Antibody substitutions against a heavy metal transporter

The target is a heavy metal transporter from Actinomycetota, possibly a single domain: MTVTEYHVSGMTCGHCEQSVREEVTGVDGVTQIEVSAATGRLVVTSAAPVPEEAIVAAVKEAGYGAVRTESSPEPSTSTSSSCGCC

The starting antibody Fv: VH: QVQLVQSGAEVKETGESLNISCKVSGNISKKDWISWVRQMPGNGLEWMGRIRPYDSRTNYRPSFQGHVTISADKSTSTAYLQWRSLKASDTAMYYCAREIRIEISRTIAVDAIDIWGQGTMVTVSS VL: EIVMTQSPLTLPVTPGAPASISCRSSQSVLLSESNSFLDWYLQKPGQSPQLLIYLTSNRFSGVPDRFSGSGSGTDFTLKISRVEAEDVGVYYCMQDFVGYDFGQGTRLEIK

The site centres on a target helix bearing Glu53, Ala54, Val56, Lys60 and Glu61. Flanking it are a second helix with Ser19, Glu22 and Glu23, and a loop and strand running from Gly63 to Val67. Antibody residues carry H: (heavy) or L: (light) and are numbered sequentially along each chain; unprefixed residues are the target's. Every structure and outcome here is a prediction, with no experiment behind it.

Each mutant is built on and compared with the working design, the best so far.

1. Problem: L:Phe37 in CDR-L1 rests on Val56 and Lys60, and L:Phe97 in CDR-L3 on Gly65 through Val67. Does L:F37L/L:F97L damage the interface? Solution: Yes, binding likely suffers. No reliable pose emerges. Leucine may cover these surfaces less well than a flat ring, though either substitution could be responsible.

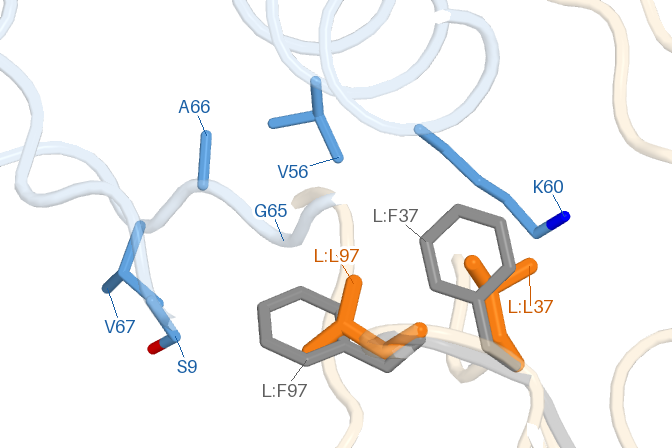
L:F37L/L:F97L overlaid on the earlier pose near Val56, Lys60 and Ala66, with old side chains gray, new ones orange and target residues blue. The close-ups each come from a single predicted structure, whose polar contacts are dashed; a bond that most other predictions lack is treated as absent in the text.

2. Problem: H:Ile108 in CDR-H3 lies against Glu53 and Ala54. How does H:I108T alter the interaction? Solution: It is predicted to be enhanced. Threonine keeps the Glu53 contact, and L:Ser32 gains a hydrogen bond to that glutamate. A smaller, polar neighbour plausibly suits the carboxylate. This mutant becomes the working design.

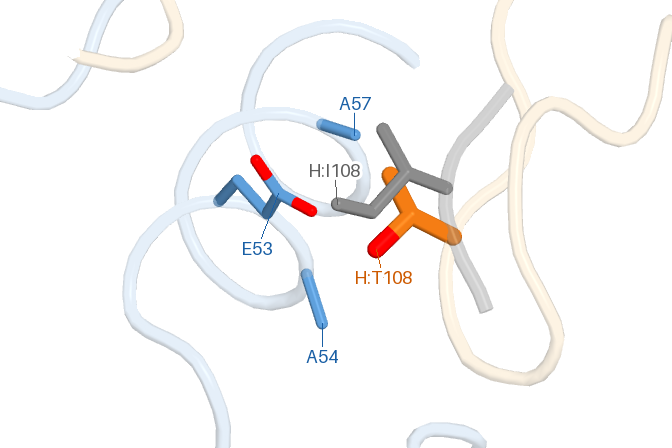
H:I108T beside Glu53, Ala54 and Ala57.

3. Problem: H:Arg57 in CDR-H2 touches Ser19 and forms salt bridges with Glu22 and Glu23. What is the impact of H:R57I on binding? Solution: Negative, most likely. The mutant cannot be placed with confidence, presumably because isoleucine offers the acidic pair no charge.

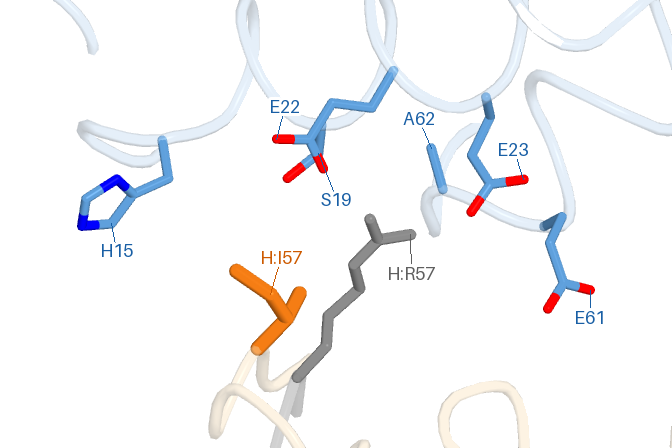
H:R57I near Ser19, Glu22 and Glu23.

4. Problem: H:Asn59 in CDR-H2 grazes Ala62 and Gly63, while L:Asp96 in CDR-L3 leans on Lys60. Does H:N59E/L:D96N weaken or strengthen the grip? Solution: It is predicted to weaken it greatly, leaving the pose uncertain. Removing a negative charge beside Lys60 and adding one near an acidic surface could each be costly.

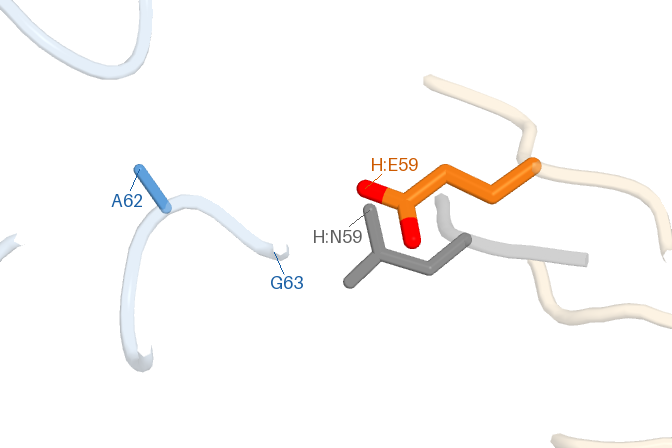
H:N59E beside Ala62 and Gly63.

5. Problem: L:Phe37 sits against Val56 and Lys60. Does the L:F37Y mutant gain or lose affinity? Solution: It loses much of its predicted affinity and has no dependable pose. Only a hydroxyl is added, suggesting a snug site with little tolerance for a polar tip.

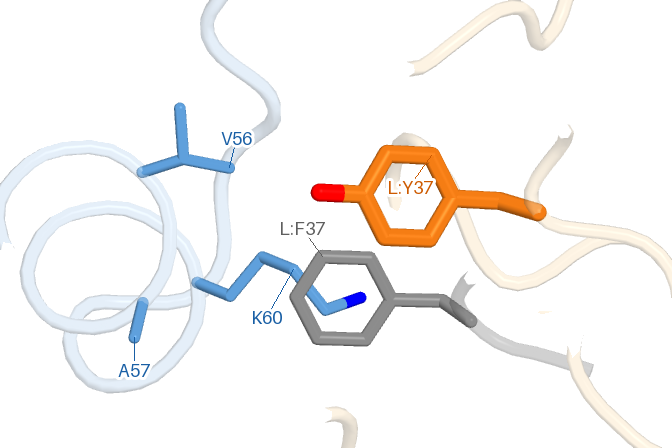
L:F37Y beside Val56, Ala57 and Lys60.

6. Problem: L:Leu30 in CDR-L1 makes no lasting target contact, and L:Asp96 meets Lys60. Does L:L30I/L:D96F harm the interface? Solution: Yes, binding likely suffers badly. No convincing complex forms. A bulky ring may be a poor replacement for an acid beside lysine, although the L:Leu30 change is not tested separately.

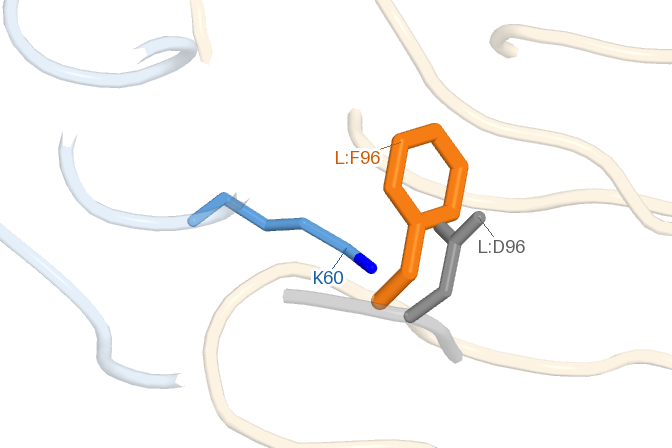
L:D96F overlaid on the earlier pose beside Lys60.

7. Problem: H:Arg50 in CDR-H2 hydrogen-bonds to the Glu61 backbone, despite Lys60's like charge nearby; H:Thr107 in CDR-H3 brushes Pro51 and Ala54. How does H:R50H/H:T107L alter the interaction? Solution: It is sharply diminished in the model, with no trustworthy pose. Histidine may be too short to reach the backbone, or leucine may crowd the edge.

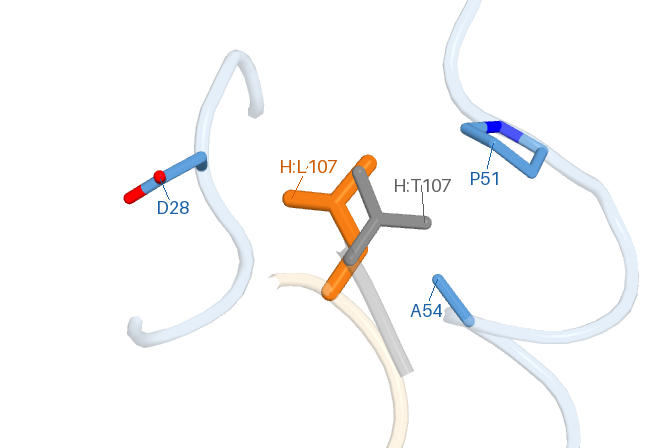
H:T107L near Asp28, Pro51 and Ala54.

8. Problem: H:Arg101 in CDR-H3 forms a salt bridge with Glu61, and L:Phe97 covers Gly65 and Ala66. How would you describe the impact of H:R101S/L:F97W? Solution: Positive, most likely. H:Ser101 has no stable contact, but L:Trp97 keeps the packing and hydrogen-bonds to the Ala66 backbone. H:Arg50 gains a bond to the Lys60 backbone, and L:Val98 reaches Ser9. The indole NH, which phenylalanine lacks, may help, but credit belongs to the pair. Both enter the working design.

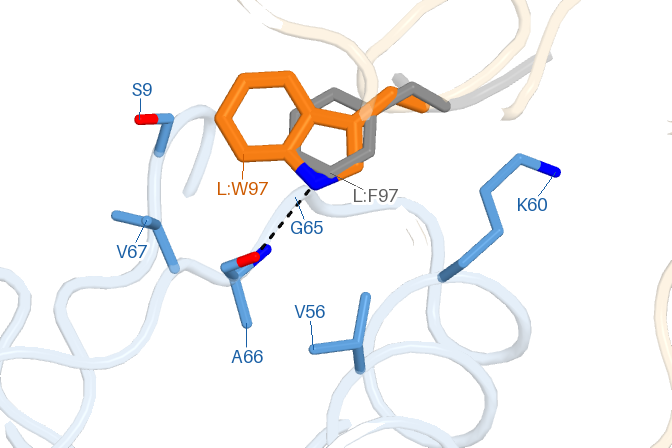
L:F97W beside Ser9, Gly65, Ala66 and Val67.

9. Problem: H:Arg57 lies on Ser19 and Glu23 and pairs with both Glu22 and Glu23. Does H:R57N loosen or tighten the grip? Solution: It likely loosens it severely, and the pose is unresolved. Polarity alone seems insufficient, since asparagine lacks arginine's reach and charge.

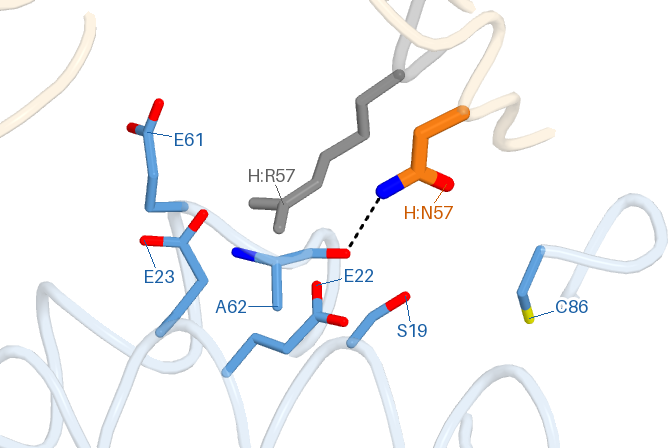
H:R57N near Ser19, Glu22 and Glu23.

10. Problem: H:Arg57 bridges the same glutamates; H:Asp111 in CDR-H3 pairs with Lys60 but lies near Glu61's like charge. Does H:R57K/H:D111T gain or lose affinity? Solution: It loses predicted affinity. H:Lys57 hydrogen-bonds to Ser19 without either salt bridge. H:Thr111 hydrogen-bonds to Lys60, which gains a salt bridge with H:Glu99 but loses its backbone bond to H:Arg50. Arginine's broad guanidinium may span two acids better than lysine can, though both substitutions could contribute.

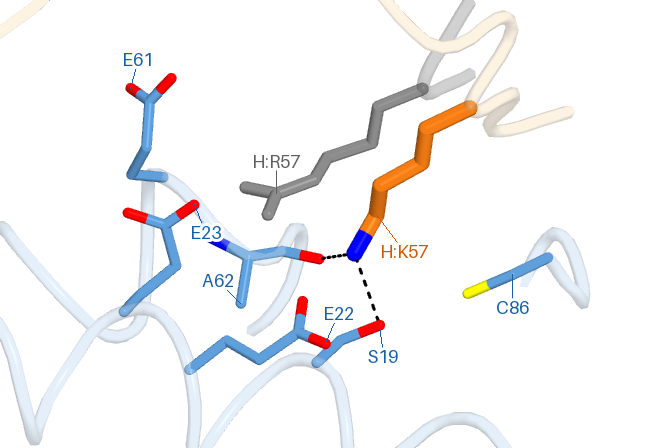
H:R57K near Ser19, Glu22 and Glu23.

11. Problem: L:Ser32 in CDR-L1 hydrogen-bonds to Glu53, and L:Trp97 covers Gly65 and Ala66, bonding to the latter's backbone. Does L:S32K/L:W97F damage the interface? Solution: Yes, predicted binding suffers heavily, with no credible pose. Phenylalanine cannot make the indole's bond, but it served in earlier designs, so lysine may also fit poorly despite its complementary charge.

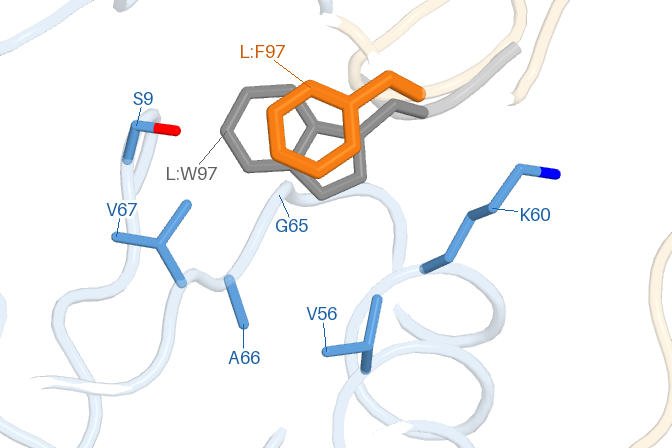
L:W97F beside Gly65, Ala66 and Val67.

12. Problem: H:Lys31 in CDR-H1 just reaches Glu61, L:Asp96 meets Lys60, and L:Trp97 lies on the strand. How does H:K31N/L:D96S/L:W97N alter the interaction? Solution: It is expected to be greatly diminished. The pose is unreliable. Two charges and a large ring disappear together, so the cause cannot be singled out.

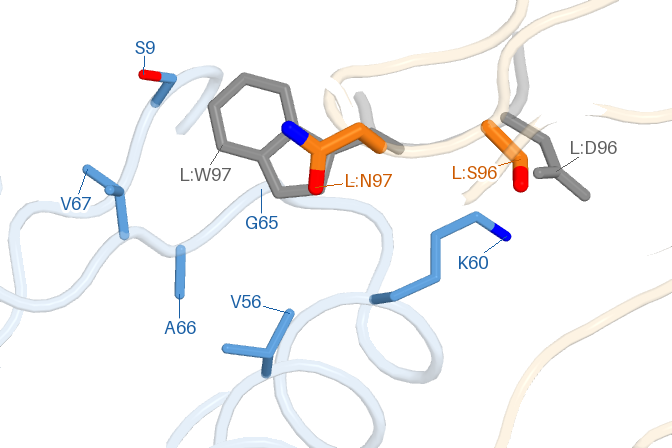
L:D96S/L:W97N overlaid on the earlier pose near Lys60, Gly65 and Ala66.

13. Problem: L:Phe37 still contacts Val56 and Lys60. What is the impact of L:F37I? Solution: Strongly negative, most likely, with no clear placement. Isoleucine is hydrophobic but branched, and tyrosine also fares poorly, so phenylalanine's exact shape seems to matter.

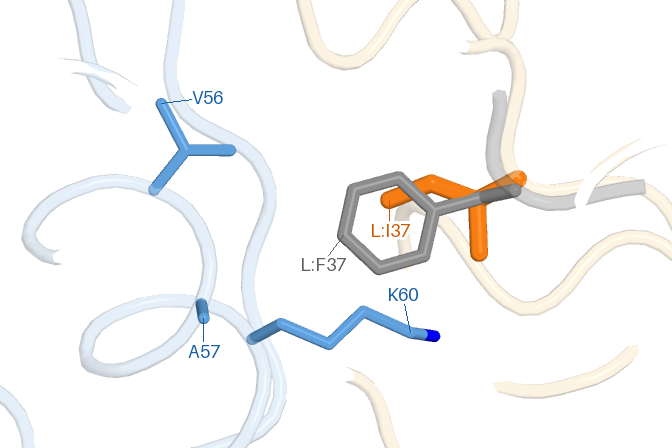
L:F37I beside Val56, Ala57 and Lys60.

14. Problem: H:Arg50 bonds to the Lys60 backbone, L:Leu31 in CDR-L1 touches Glu53 and Val56, and L:Phe37 touches Val56 and Lys60. Does H:R50W/L:L31G/L:F37N weaken or strengthen the grip? Solution: It weakens the modelled grip drastically, and no firm pose remains. Stripping two hydrophobic contacts from Val56 could suffice, and tryptophan may add crowding.

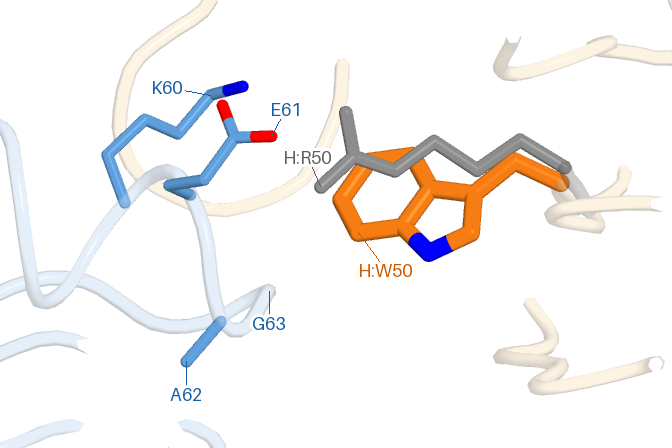
H:R50W overlaid on the earlier pose near Lys60, Glu61 and Ala62.

15. Problem: L:Thr56 in CDR-L2 has no regular target contact. In CDR-L3, L:Val98 rests on Ser9 and Tyr64, and L:Tyr100 touches and hydrogen-bonds to Lys60. Does L:T56E/L:V98S/L:Y100S gain or lose affinity? Solution: It gains predicted affinity. L:Glu56 and L:Ser100 make no lasting contacts, and L:Ser98 only skims Ser9 and Gly63 through Gly65. However, L:Asp96 now forms a salt bridge with Lys60, H:Trp33 meets Glu61, and L:Leu31 reaches Ala57, while L:Ser32 loses its packing against Glu53. Smaller side chains may let the helix settle closer, though no substitution is isolated. All three join the working design.

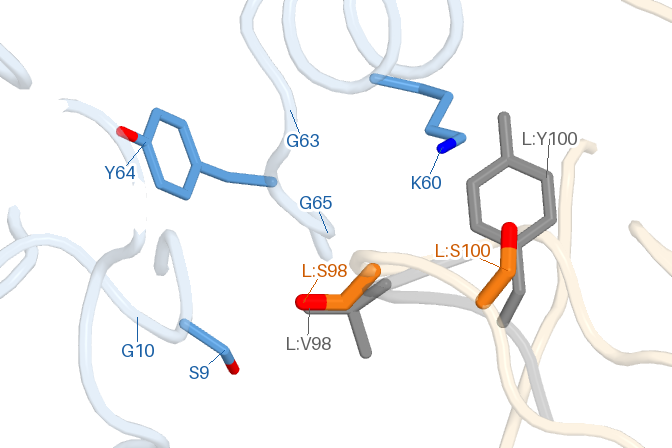
L:V98S/L:Y100S near Ser9, Lys60 and Tyr64.

16. Problem: H:Lys31 makes only glancing contact with Glu61. Does H:K31Q damage the interface? Solution: Yes, binding likely suffers severely, and the pose becomes doubtful. So faint a contact does not explain this; lost attraction to the acidic surface is one possibility.

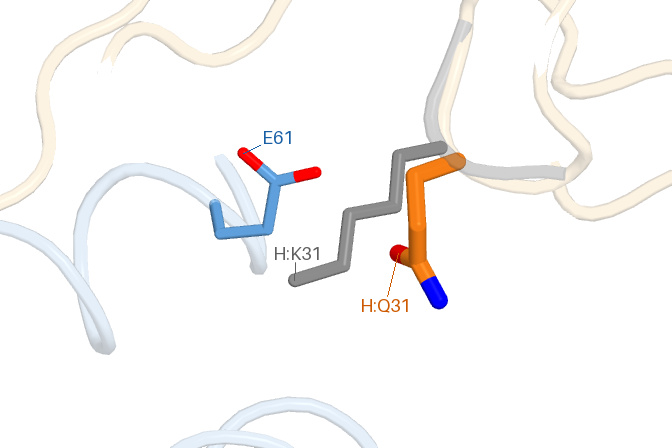
H:K31Q overlaid on the earlier pose near Glu61.

17. Problem: H:Arg57 engages Ser19, Glu22 and Glu23, while H:Ile104 and H:Arg106 in CDR-H3 have no consistent target contact. How does H:R57K/H:I104V/H:R106S alter the interaction? Solution: It is predicted to be much diminished, with no secure pose. Lysine may again fail to bridge the glutamates, and the CDR-H3 changes could add to the loss.

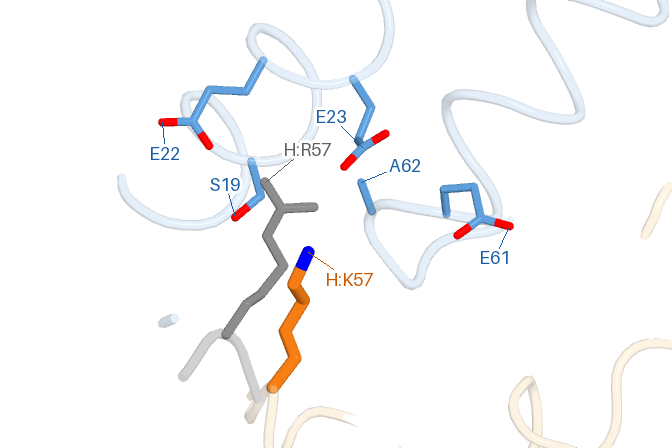
H:R57K near Ser19, Glu22 and Glu23.

18. Problem: H:Ile104 has no persistent contact with the target. What is the impact of H:I104V alone? Solution: Negligible, most likely. Valine is equally uninvolved, although H:Ser105 and H:Thr108 gain hydrogen bonds to Glu53. The previous loss therefore probably stems from H:R57K, H:R106S or both. The working design is unchanged.

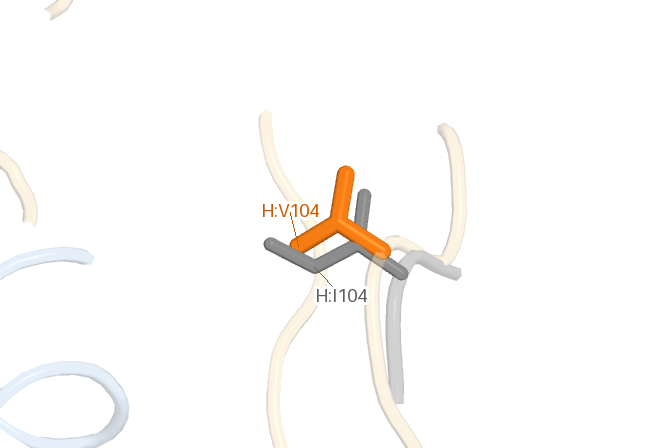
H:I104V, with no target residue close enough to be drawn.

The best design is mutant 15, carrying H:R101S/H:I108T/L:T56E/L:F97W/L:V98S/L:Y100S: VH: QVQLVQSGAEVKETGESLNISCKVSGNISKKDWISWVRQMPGNGLEWMGRIRPYDSRTNYRPSFQGHVTISADKSTSTAYLQWRSLKASDTAMYYCAREISIEISRTTAVDAIDIWGQGTMVTVSS VL: EIVMTQSPLTLPVTPGAPASISCRSSQSVLLSESNSFLDWYLQKPGQSPQLLIYLESNRFSGVPDRFSGSGSGTDFTLKISRVEAEDVGVYYCMQDWSGSDFGQGTRLEIK

Its predicted binding is far better than the starting antibody's, though confidence in the modelled interface is only moderate.

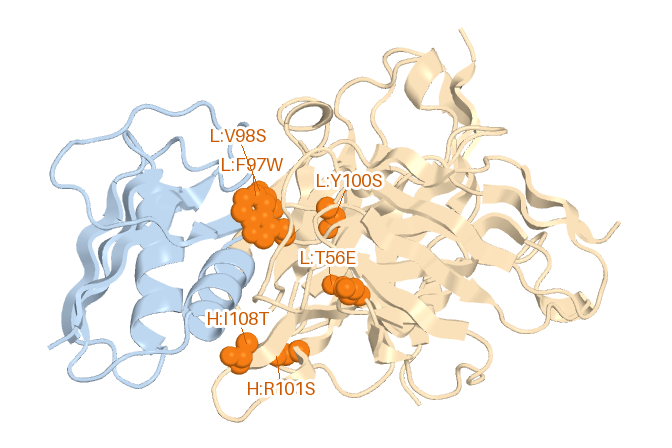
The final complex, with the target pale blue, the antibody pale orange and side chains that differ from the start as orange spheres.

For this target, the predictions favor positive charge facing the glutamates: H:Arg57 at Glu22 and Glu23, and H:Arg52 at Glu23 and Glu61. On the central helix, they favor hydrophobic L:Phe37 and L:Leu31 over Val56, acidic L:Asp96 at Lys60, and small, polar H:Thr108 beside Glu53. H:Trp33 bonds to Glu61, H:Arg50 reaches the helix backbone, and L:Trp97 supplies a broad ring and a hydrogen bond to the strand. Serines at H:101, L:98 and L:100 are favored only as parts of combinations.

The clearest things to avoid are replacing H:Arg57 or L:Phe37, even conservatively, and removing the charge of H:Lys31. Changes at H:Arg50 and L:Asp96 also look risky, although they are tested only alongside other substitutions.